# A minibinder for a probable zinc-binding protein

A tryptophan, set among tyrosines on a strand, is the landmark of this site. It belongs to our target, a probable zinc-binding domain-containing protein from a Gemmatimonadota bacterium, of which we may be seeing just one domain. Every structure and outcome here is a computational prediction, and none comes from an assay.

Here is the target: MYGEIPLLSREYTLPDGKTYEWYEPDPDYRPVLPEGAVRGDPSRQVYCSALHIPKYFYVDEERECVECGESFAFTGKEQQFWYEQLGFNLNSVAIRCPGCRALRRRASRYGRQIGMARKASAERPDDPTPYLELAEGLVRQFQNGSTGNLDEAIWAARQARKLWPGTPEPDFWEGLSHWMSDRRPEGRKCLSRFRSHPALVRRRYRGMSDEARGLLESED

And here is the starting binder, 88 residues long: MIKLIKALIAMVQNNTGSNSALFEAVKAKIEEANIKDEQKKILRKHVDSSAKKDDPEMLLIVLQEILPELEELVKKSGGSDDNYQFED

Folding the sequences together gives this model.
Amino acid sequence: MYGEIPLLSREYTLPDGKTYEWYEPDPDYRPVLPEGAVRGDPSRQVYCSALHIPKYFYVDEERECVECGESFAFTGKEQQFWYEQLGFNLNSVAIRCPGCRALRRRASRYGRQIGMARKASAERPDDPTPYLELAEGLVRQFQNGSTGNLDEAIWAARQARKLWPGTPEPDFWEGLSHWMSDRRPEGRKCLSRFRSHPALVRRRYRGMSDEARGLLESED
Amino acid sequence: MIKLIKALIAMVQNNTGSNSALFEAVKAKIEEANIKDEQKKILRKHVDSSAKKDDPEMLLIVLQEILPELEELVKKSGGSDDNYQFED
């Protein structure tokens, strides 16, 4: 791929006067670029100089996503960013397509939200906001990874409703939790109650209202 | 790769035969390893340099310098982003 890679040698002297030679790929070597390749800079890469070949250039790699199974390109520009800016190990590769990588980053975000919300609800049990954040985090975590405690999400939504009866948001989270738990009649009741609430004229609920509508209509 | 380097170190340290037999055995171990041809080329260069001087201690020094560097790379690669994995 890179042609014949030149090896540099360096002589080292130990404290007792004994010498040895160290061989490494030349970091300044500039092989002929294939069409569409991105030039690599070994001085910005992290590797073992006596053992590994640095990446002198990057070419798009077609890979299969371990999550969805679809083919995706691990592009030369993305590789340059990964290995030269982020400092990833040269023996590492992308295993998920950009879409699944984004979903996984969102799911990780929801894990932090859940943890913070659990702590806050324990410290301030009469504040409805941590319970809403907990319900949201658990529902969104389940949507992005099919994992999560939907019974806890329902519990949290009900706590928020008890503490703040005027907000429609608990019905949205409880409804989604029932829906994803294959309890469609219960989910339908909650989502319908949510969508009929007078406060839904507010822009902050527009996205939730659209999502609830989509679910209620999909049962045809 | 860490397993290969450790095996080569052990071969040099435990050698009770001729240096020539040792260098041939080390080269054979490198050639049968499931690693890239370019990595085999670099390792062979170190072995040939030591064999030219008939000095297994030169090879041992190089291998012992490689091993901790390689182990440190594995430690540093444990970032928080699990969207990648190692190919060895």
């Amino acid at each position: 791929m890179y042609g014949e890679i030149p090896l540099l040698s360096r002589e080292y002297t130990l404290p007792d006067g004994k010498t040895y030679e160290w061989y490494e790929p030349d970091p300044d070597y500039r092989p002929v670029l294939p069409e569409g390749a991105v030039r690599g800079d070994p001085s910005r890469q992290v590797y073992c100089s006596a053992l590994h070949i640095p990446k002198y250039f990057y070419v798009d790699e077609e890979r299969e996503c371990v999550e969805c199974g679809e083919s995706f390109a691990f592009t030369g520009k993305e590789q340059q960013f990964w290995y030269e800016q982020l400092g990833f190990n040269l023996n590492s590769v992308a295993i998920r397509c950009p879409g699944c990588r984004a979903l996984r980053r969102r799911a990780s975000r929801y894990g932090r939200q859940i943890g913070m919300a659990r702590k806050a609800s324990a410290e301030r049990p009469d504040d409805p906001t941590p319970y809403l954040e907990l319900a949201e985090g658990l529902v969104r975590q389940f949507q992005n990874g099919s994992t999560g405690n939907l019974d806890e999400a329902i519990w949290a939504a009900r706590q928020a409703r008890k503490l703040w009866p005027g907000t429609p948001e608990p019905d949205f989270w409880e409804g989604l939790s029932h829906w994803m738990s294959d309890r469609r009649p219960e989910g339908r009741k909650c989502l319908s109650r949510f969508r009929s609430h007078p406060a839904l004229v507010r822009r902050r609920y527009r996205g939730m209202s659209d999502e609830a509508r989509g679910l209620l209509e999909s049962e045809d | 790769m860490i397993k290969l380097i450790k095996a080569l170190i052990a071969m040099v340290q435990n050698n009770t035969g001729s240096n020539s037999a040792l260098f041939e055995a080390v080269k054979a171990k490198i050639e049968e390893a499931n690693i890239k041809d370019e990595q085999k080329k670099i390792l062979r260069k170190h072995v040939d340099s030591s064999a030219k001087k008939d000095d297994p201690e030169m090879l041992l020094i190089v291998l012992q310098e490689i091993l901790p560097e390689l182990e440190e790379l594995v430690k540093k690669s444990g970032g928080s982003d699990d969207n990648y994995q190692f190919e060895d």

That tryptophan is the target's W22. The binder's third and fourth helices lie against it and against a target loop bearing L51, while the binder's tail runs alongside the target's S92 and V93. All substitutions are in the binder. Each mutant is built on, and compared with, the best design so far, which we call the reference.

## Helix contacts and the tail's backbone

We begin with I42V, D55T and E57K, which together give a poorer predicted binder. In helix 3, I42 rests against the target's P25, A50 and L51, and the shorter valine only grazes them. The binder's D55 and E57 both pair with the target's K18, but threonine hardly reaches it, and the new lysine, now of like charge, finds no lasting partner. Either the looser packing or the missing salt bridges could be responsible.

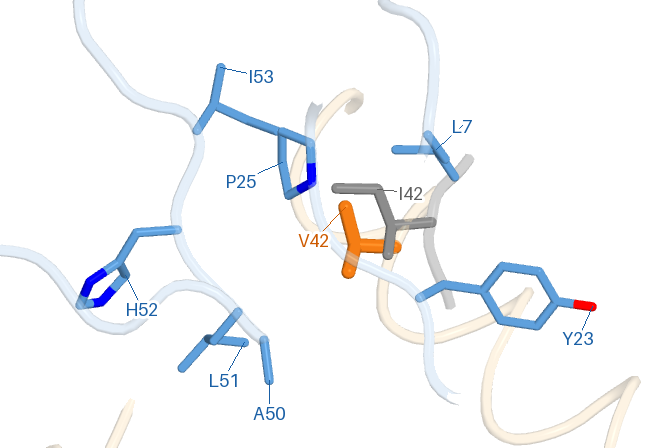
I42V near the target's P25, A50 and L51, with the old side chain gray, the new one orange and target residues blue. Only one of the repeated predictions is pictured each time, with dashes for its possible hydrogen bonds; the discussion ignores those that don't recur across predictions.

Q85E, in the tail's strand, leaves the prediction essentially unchanged. Glutamine and glutamate both lie against the target's I95 and hydrogen-bond to its V93 backbone to backbone, a link that needs no particular side chain. The binder's E87 loses a salt bridge to the target's R63, with no evident net cost.

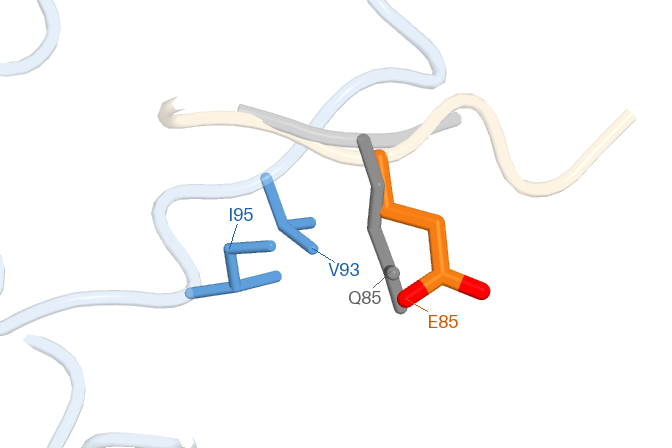
Q85E beside the target's V93 and I95.

## The target's amino terminus

K41R is expected to help. The lysine in helix 3 forms a salt bridge with the target's E4. Arginine instead hydrogen-bonds to the backbone of the target's I5 and leans on L7, while the binder's E38 also comes against that I5. Its broad guanidinium group plausibly suits a spot offering both backbone and hydrocarbon. This mutant becomes the reference.

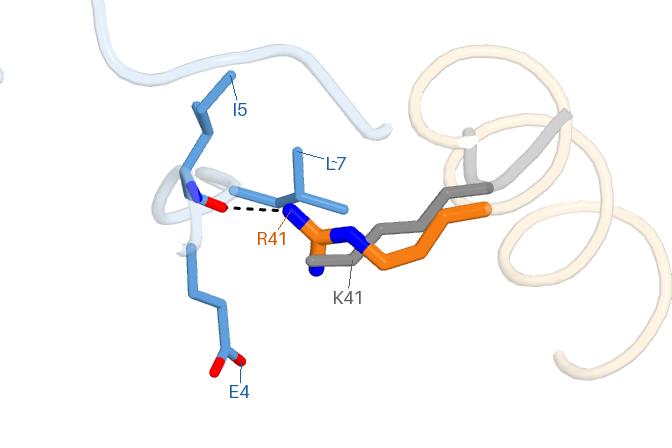
K41R with the target's E4, I5 and L7.

With R41W, the model finds binding about as likely as before. Tryptophan gives up the backbone hydrogen bond but covers the target's Y2, L7 and I53, and the binder's D37 and E38 also meet Y2. Some packing elsewhere is lost, so this looks like an even trade. We keep arginine.

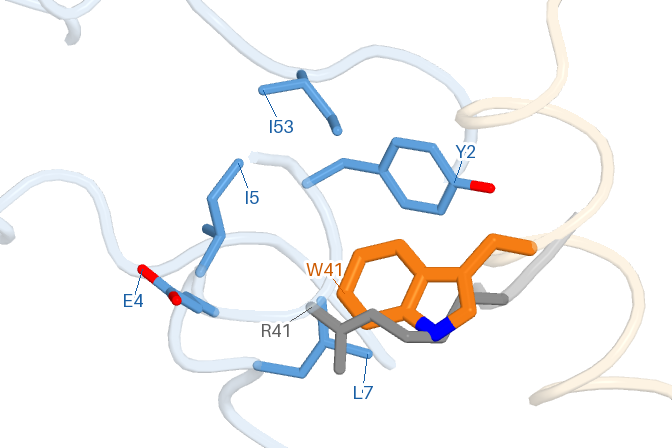
R41W among the target's Y2, E4, I5, L7 and I53.

## The aromatic strand and the L51 loop

The pair E65D and E87D makes no real difference to predicted binding. In helix 4, D65 stays on the target's W22 and adds a hydrogen bond to Y20. In the tail, D87 retains a hydrogen bond to the target's N91 but lets go of R63 and V93, and the binder's D82 loses its salt bridge to the target's R104. Gains and losses may cancel.

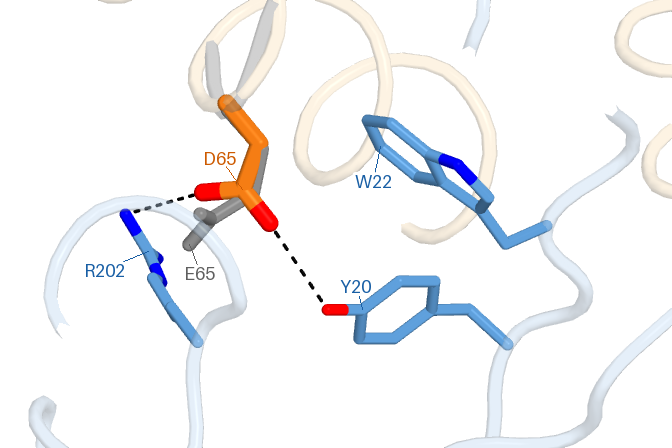
E65D with the target's Y20, W22 and R202, the old binder overlaid on the new pose.

Combining M58R with S77V is also predicted to be neutral. M58 touches the target's Y20; arginine keeps that contact, extends along K18 and T19, and hydrogen-bonds to the T19 backbone. Meanwhile, the binder's S77 lies against the target's N89, whereas valine merely brushes F88. We carry neither forward.

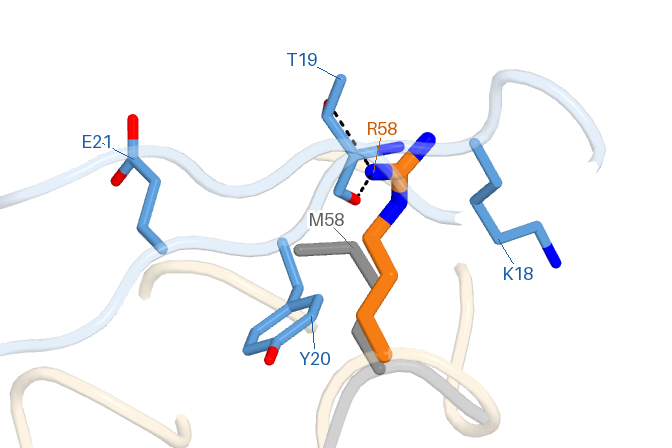
M58R along the target's K18, T19, Y20 and E21.

E65R and L73F, both in helix 4, make a better predicted binder. Where E65 touches the target's W22, arginine also reaches Y12 and Y20 and hydrogen-bonds to the latter. Its long chain and flat, charged tip are well suited to aromatic rings. L73 meets the target's Y47, C48 and N89, and the larger phenylalanine adds V46 and H52, though it drops a backbone hydrogen bond to N89. We cannot divide the credit here, and both enter the reference.

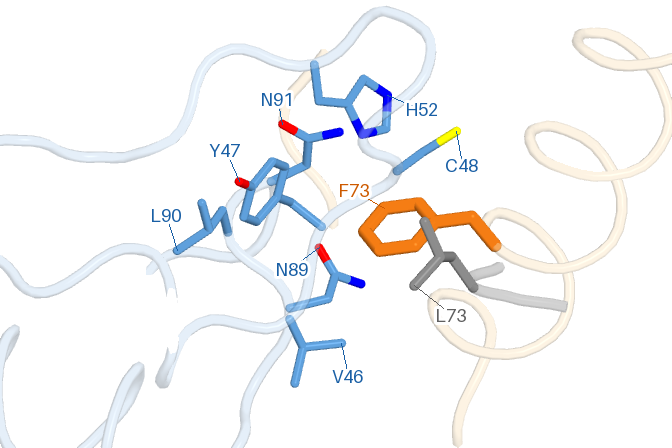
L73F against the target's V46, Y47, C48, H52 and N89.

Now take L43F, L70F and D82E: this mutant is less likely to bind, by the model. F43 touches the target's L51 just as leucine does, and F70 spreads from the target's C48 onto L51 and H52. Yet the binder's I5 and I42 lose hold of L51, perhaps crowded out by the rings. In the tail, E82 gives up aspartate's bonds to the target's R96 and R104, so the cause is uncertain.

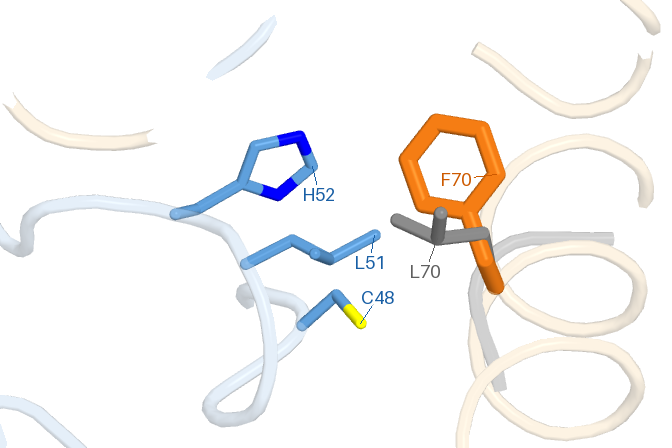
L70F beside the target's C48, L51 and H52.

## The tail and the edges of the helical face

Together, P68A, Q85E and F86Y are expected to help. Position 68 has no stable target contact either way, although removing a proline may steady helix 4. E85 keeps glutamine's contacts with the target's V93 and I95, and was neutral on its own earlier. F86 touches the target's N91, while tyrosine also meets N89 and S92, polar neighbours that may suit its hydroxyl. The helix or the tyrosine could explain the gain, and all three substitutions join the reference.

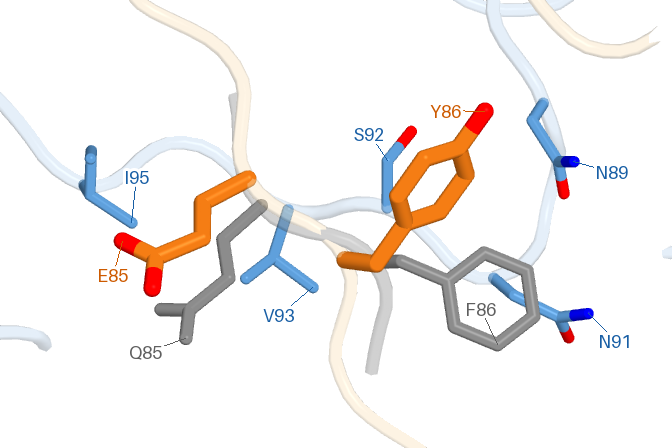
Q85E and F86Y along the target's N89, N91, S92, V93 and I95.

Predicted binding holds level with I61V and D82I. The smaller valine in helix 4 still reaches the target's L14 and Y20. Isoleucine at 82 abandons the backbone hydrogen bond to the target's R96 and the salt bridge to R104, which suggests that those links are dispensable. The reference stays.

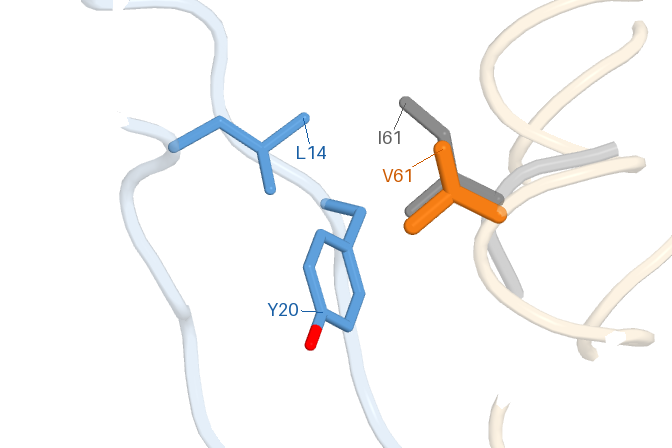
I61V next to the target's L14 and Y20.

E38S is neither a better nor a poorer predicted binder. Glutamate in helix 3 touches the target's I5 and I53, and serine reaches only I53. A long, charged side chain seems unnecessary here, but shortening it earns nothing, so E38 remains.

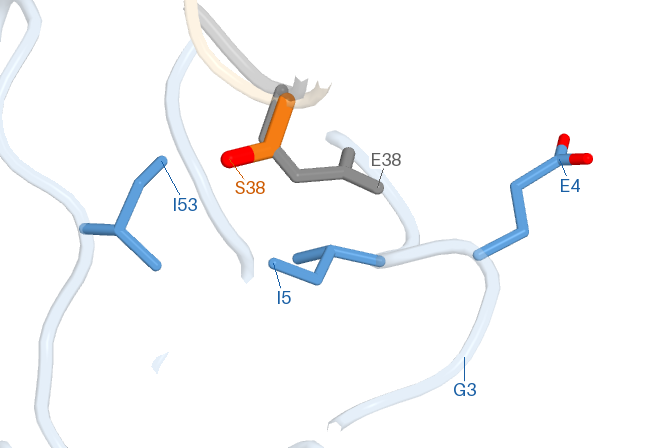
E38S near the target's G3, E4, I5 and I53.

## Around W22

H46S with L70W is expected to hurt. H46, in helix 3, lies on the target's W22 and Y23. Serine still touches W22 and makes backbone-mediated hydrogen bonds with Y20 and Y23, but has no ring to offer. W70 keeps leucine's contact with the target's L51 while losing C48, and the binder's Q39 comes away from L51. Losing the histidine ring or adding bulk at 70 could each account for this.

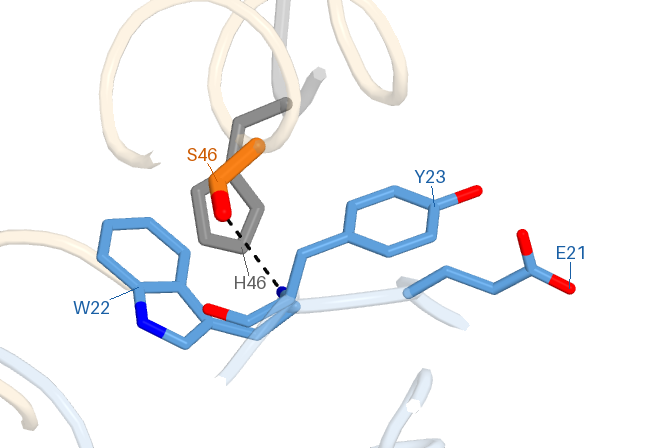
H46S beside the target's E21, W22 and Y23.

R65M, on its own, gives a much poorer predicted binder. Methionine keeps the target's Y12 and W22 and even adds L14 and P15, but loses the charge and the hydrogen bond to Y20. The binder's H46 takes up a bond to Y20, evidently without making up the loss. Since D65 also bonded to Y20 in a neutral mutant, the likely asset is arginine's combination of reach, charge and hydrogen bonding.

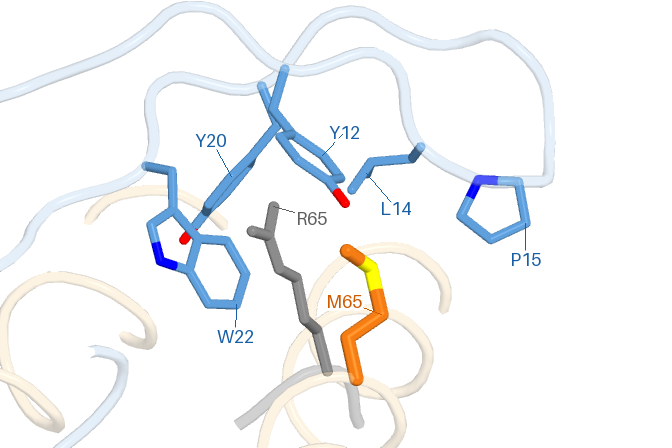
R65M among the target's Y12, L14, P15, Y20 and W22.

## Helix 4 and the tail's side chains

The model rates a mutant carrying E69F, Y84T and Y86M as less likely to bind. F69 removes a like-charge approach to the target's E24 and adds contact with W22, which sounds attractive. But T84 keeps only the target's W82 and F88, losing S92, and M86 meets tyrosine's partners without its ring. The binder's Q39 and L70 also leave the target's L51. Smaller tail side chains may be the cost, though nothing isolates them.

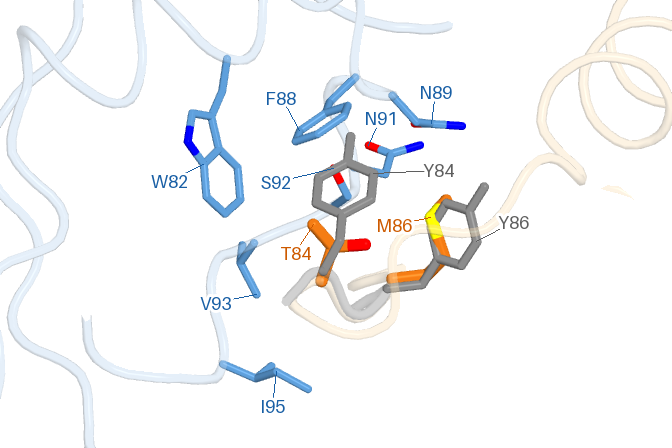
Y84T and Y86M with the target's W82, F88, N89, N91 and S92.

N83F plus E85W comes out about even in predicted binding. The binder's residue 83 leaves the target's R101 for W82, F88, S92 and V93. W85 meets the target's N89 and S92, giving up I95 and the backbone bond to V93. The tail appears to find another arrangement, with aromatic packing perhaps replacing that bond. Neither substitution is kept.

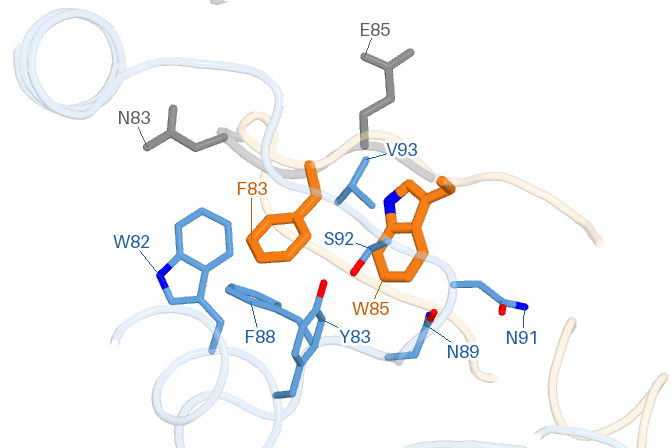
N83F and E85W near the target's W82, F88, N89, S92 and V93, the old binder overlaid on the new pose.

With L43V, R65Y and D82E, binding becomes far less likely, by the model. V43 still touches the target's L51. Y65 retains W22 but loses the target's Y12 and the hydrogen bond to Y20, and E82 has no settled partner. Given the neutral mutant containing D82I and the large drop with R65M, losing arginine is the leading suspect.

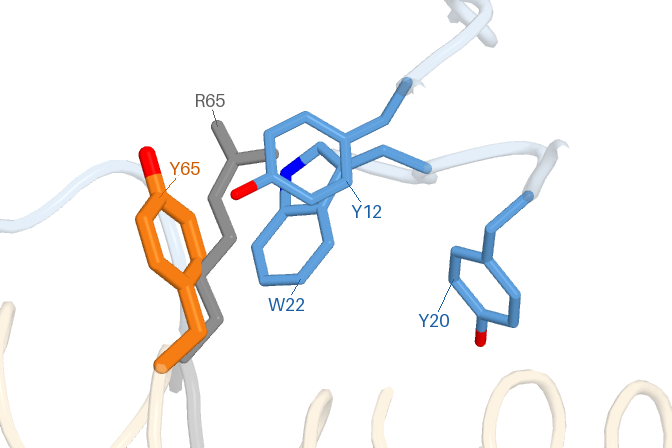
R65Y with the target's Y12, Y20 and W22.

R65F together with Y84S yields a poorer predicted binder. Like tyrosine, F65 touches just W22 on the target. S84 loses the target's W82, F88 and S92 altogether. Both losses could matter, although the contacts do not explain why the drop is smaller than with R65M alone.

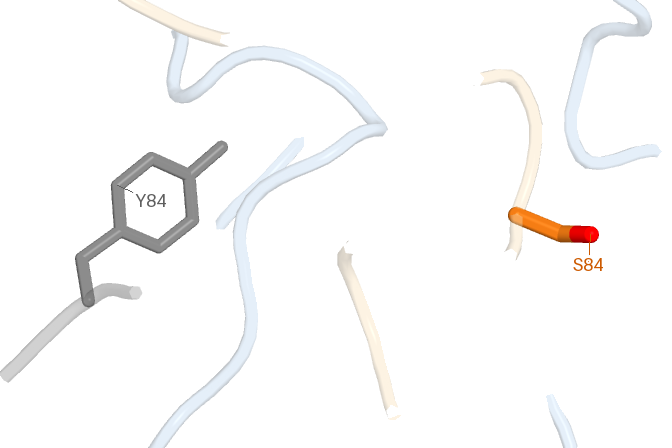
Y84S, the old binder overlaid on the new pose, with no target residue near enough to draw.

I66E and E69P are expected to hurt badly. I66 lies on the target's W22; glutamate still touches it, and L51 too, but brings a charge into hydrophobic surroundings. P69 exchanges the target's A50 for C48 and escapes E24, but proline cannot donate a helical backbone hydrogen bond. A buried charge, a distorted helix 4, or both may be at work.

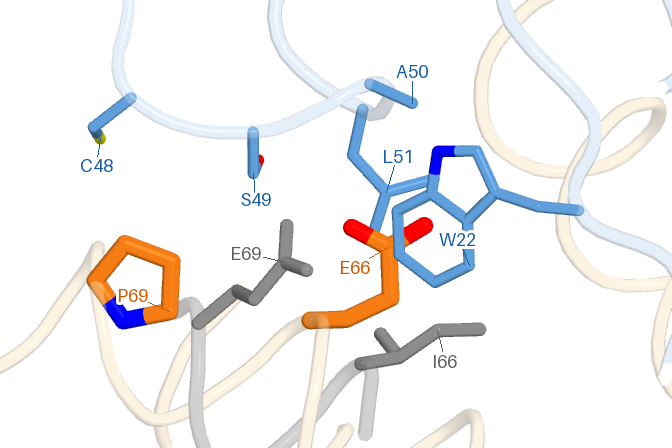
I66E and E69P facing the target's W22, C48, A50 and L51.

## The design as a whole

The best design carries K41R, E65R, P68A, L73F, Q85E and F86Y. It is a far better predicted binder than the start, and its modelled interface is confident.

Its sequence is: MIKLIKALIAMVQNNTGSNSALFEAVKAKIEEANIKDEQKRILRKHVDSSAKKDDPEMLLIVLQRILAELEEFVKKSGGSDDNYEYED

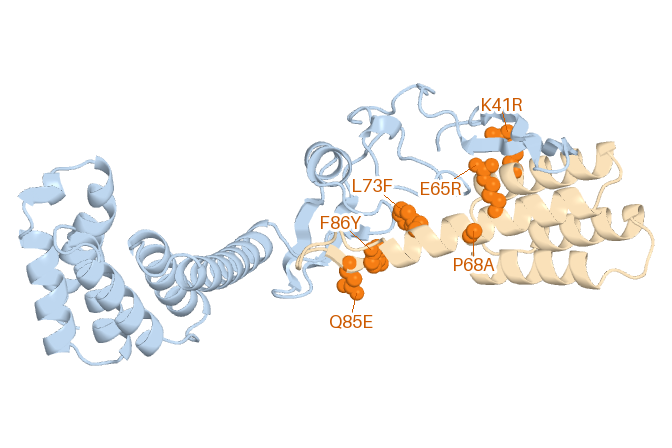
The final complex, with the target pale blue, the binder pale orange and side chains changed from the start as orange spheres.

So what does this target want? Above all, the predictions favor arginine at binder position 65, set against the target's Y12, Y20 and W22. They favor another at 41, by the target's I5 and L7, where tryptophan does about as well. Less firmly, because these were changed in groups, they favor phenylalanine at 73, tyrosines at 84 and 86, histidine at 46, and a proline-free helix 4. They also lean toward aliphatic side chains at 42, 43, 66 and 70 around the target's W22 and L51, and acids near its K18. Binder positions 38, 61 and 85 look tolerant.

The predictions argue against swapping R65 for a hydrophobic residue and, more tentatively, against large rings at 70, a charge at 66 or a small side chain at 84.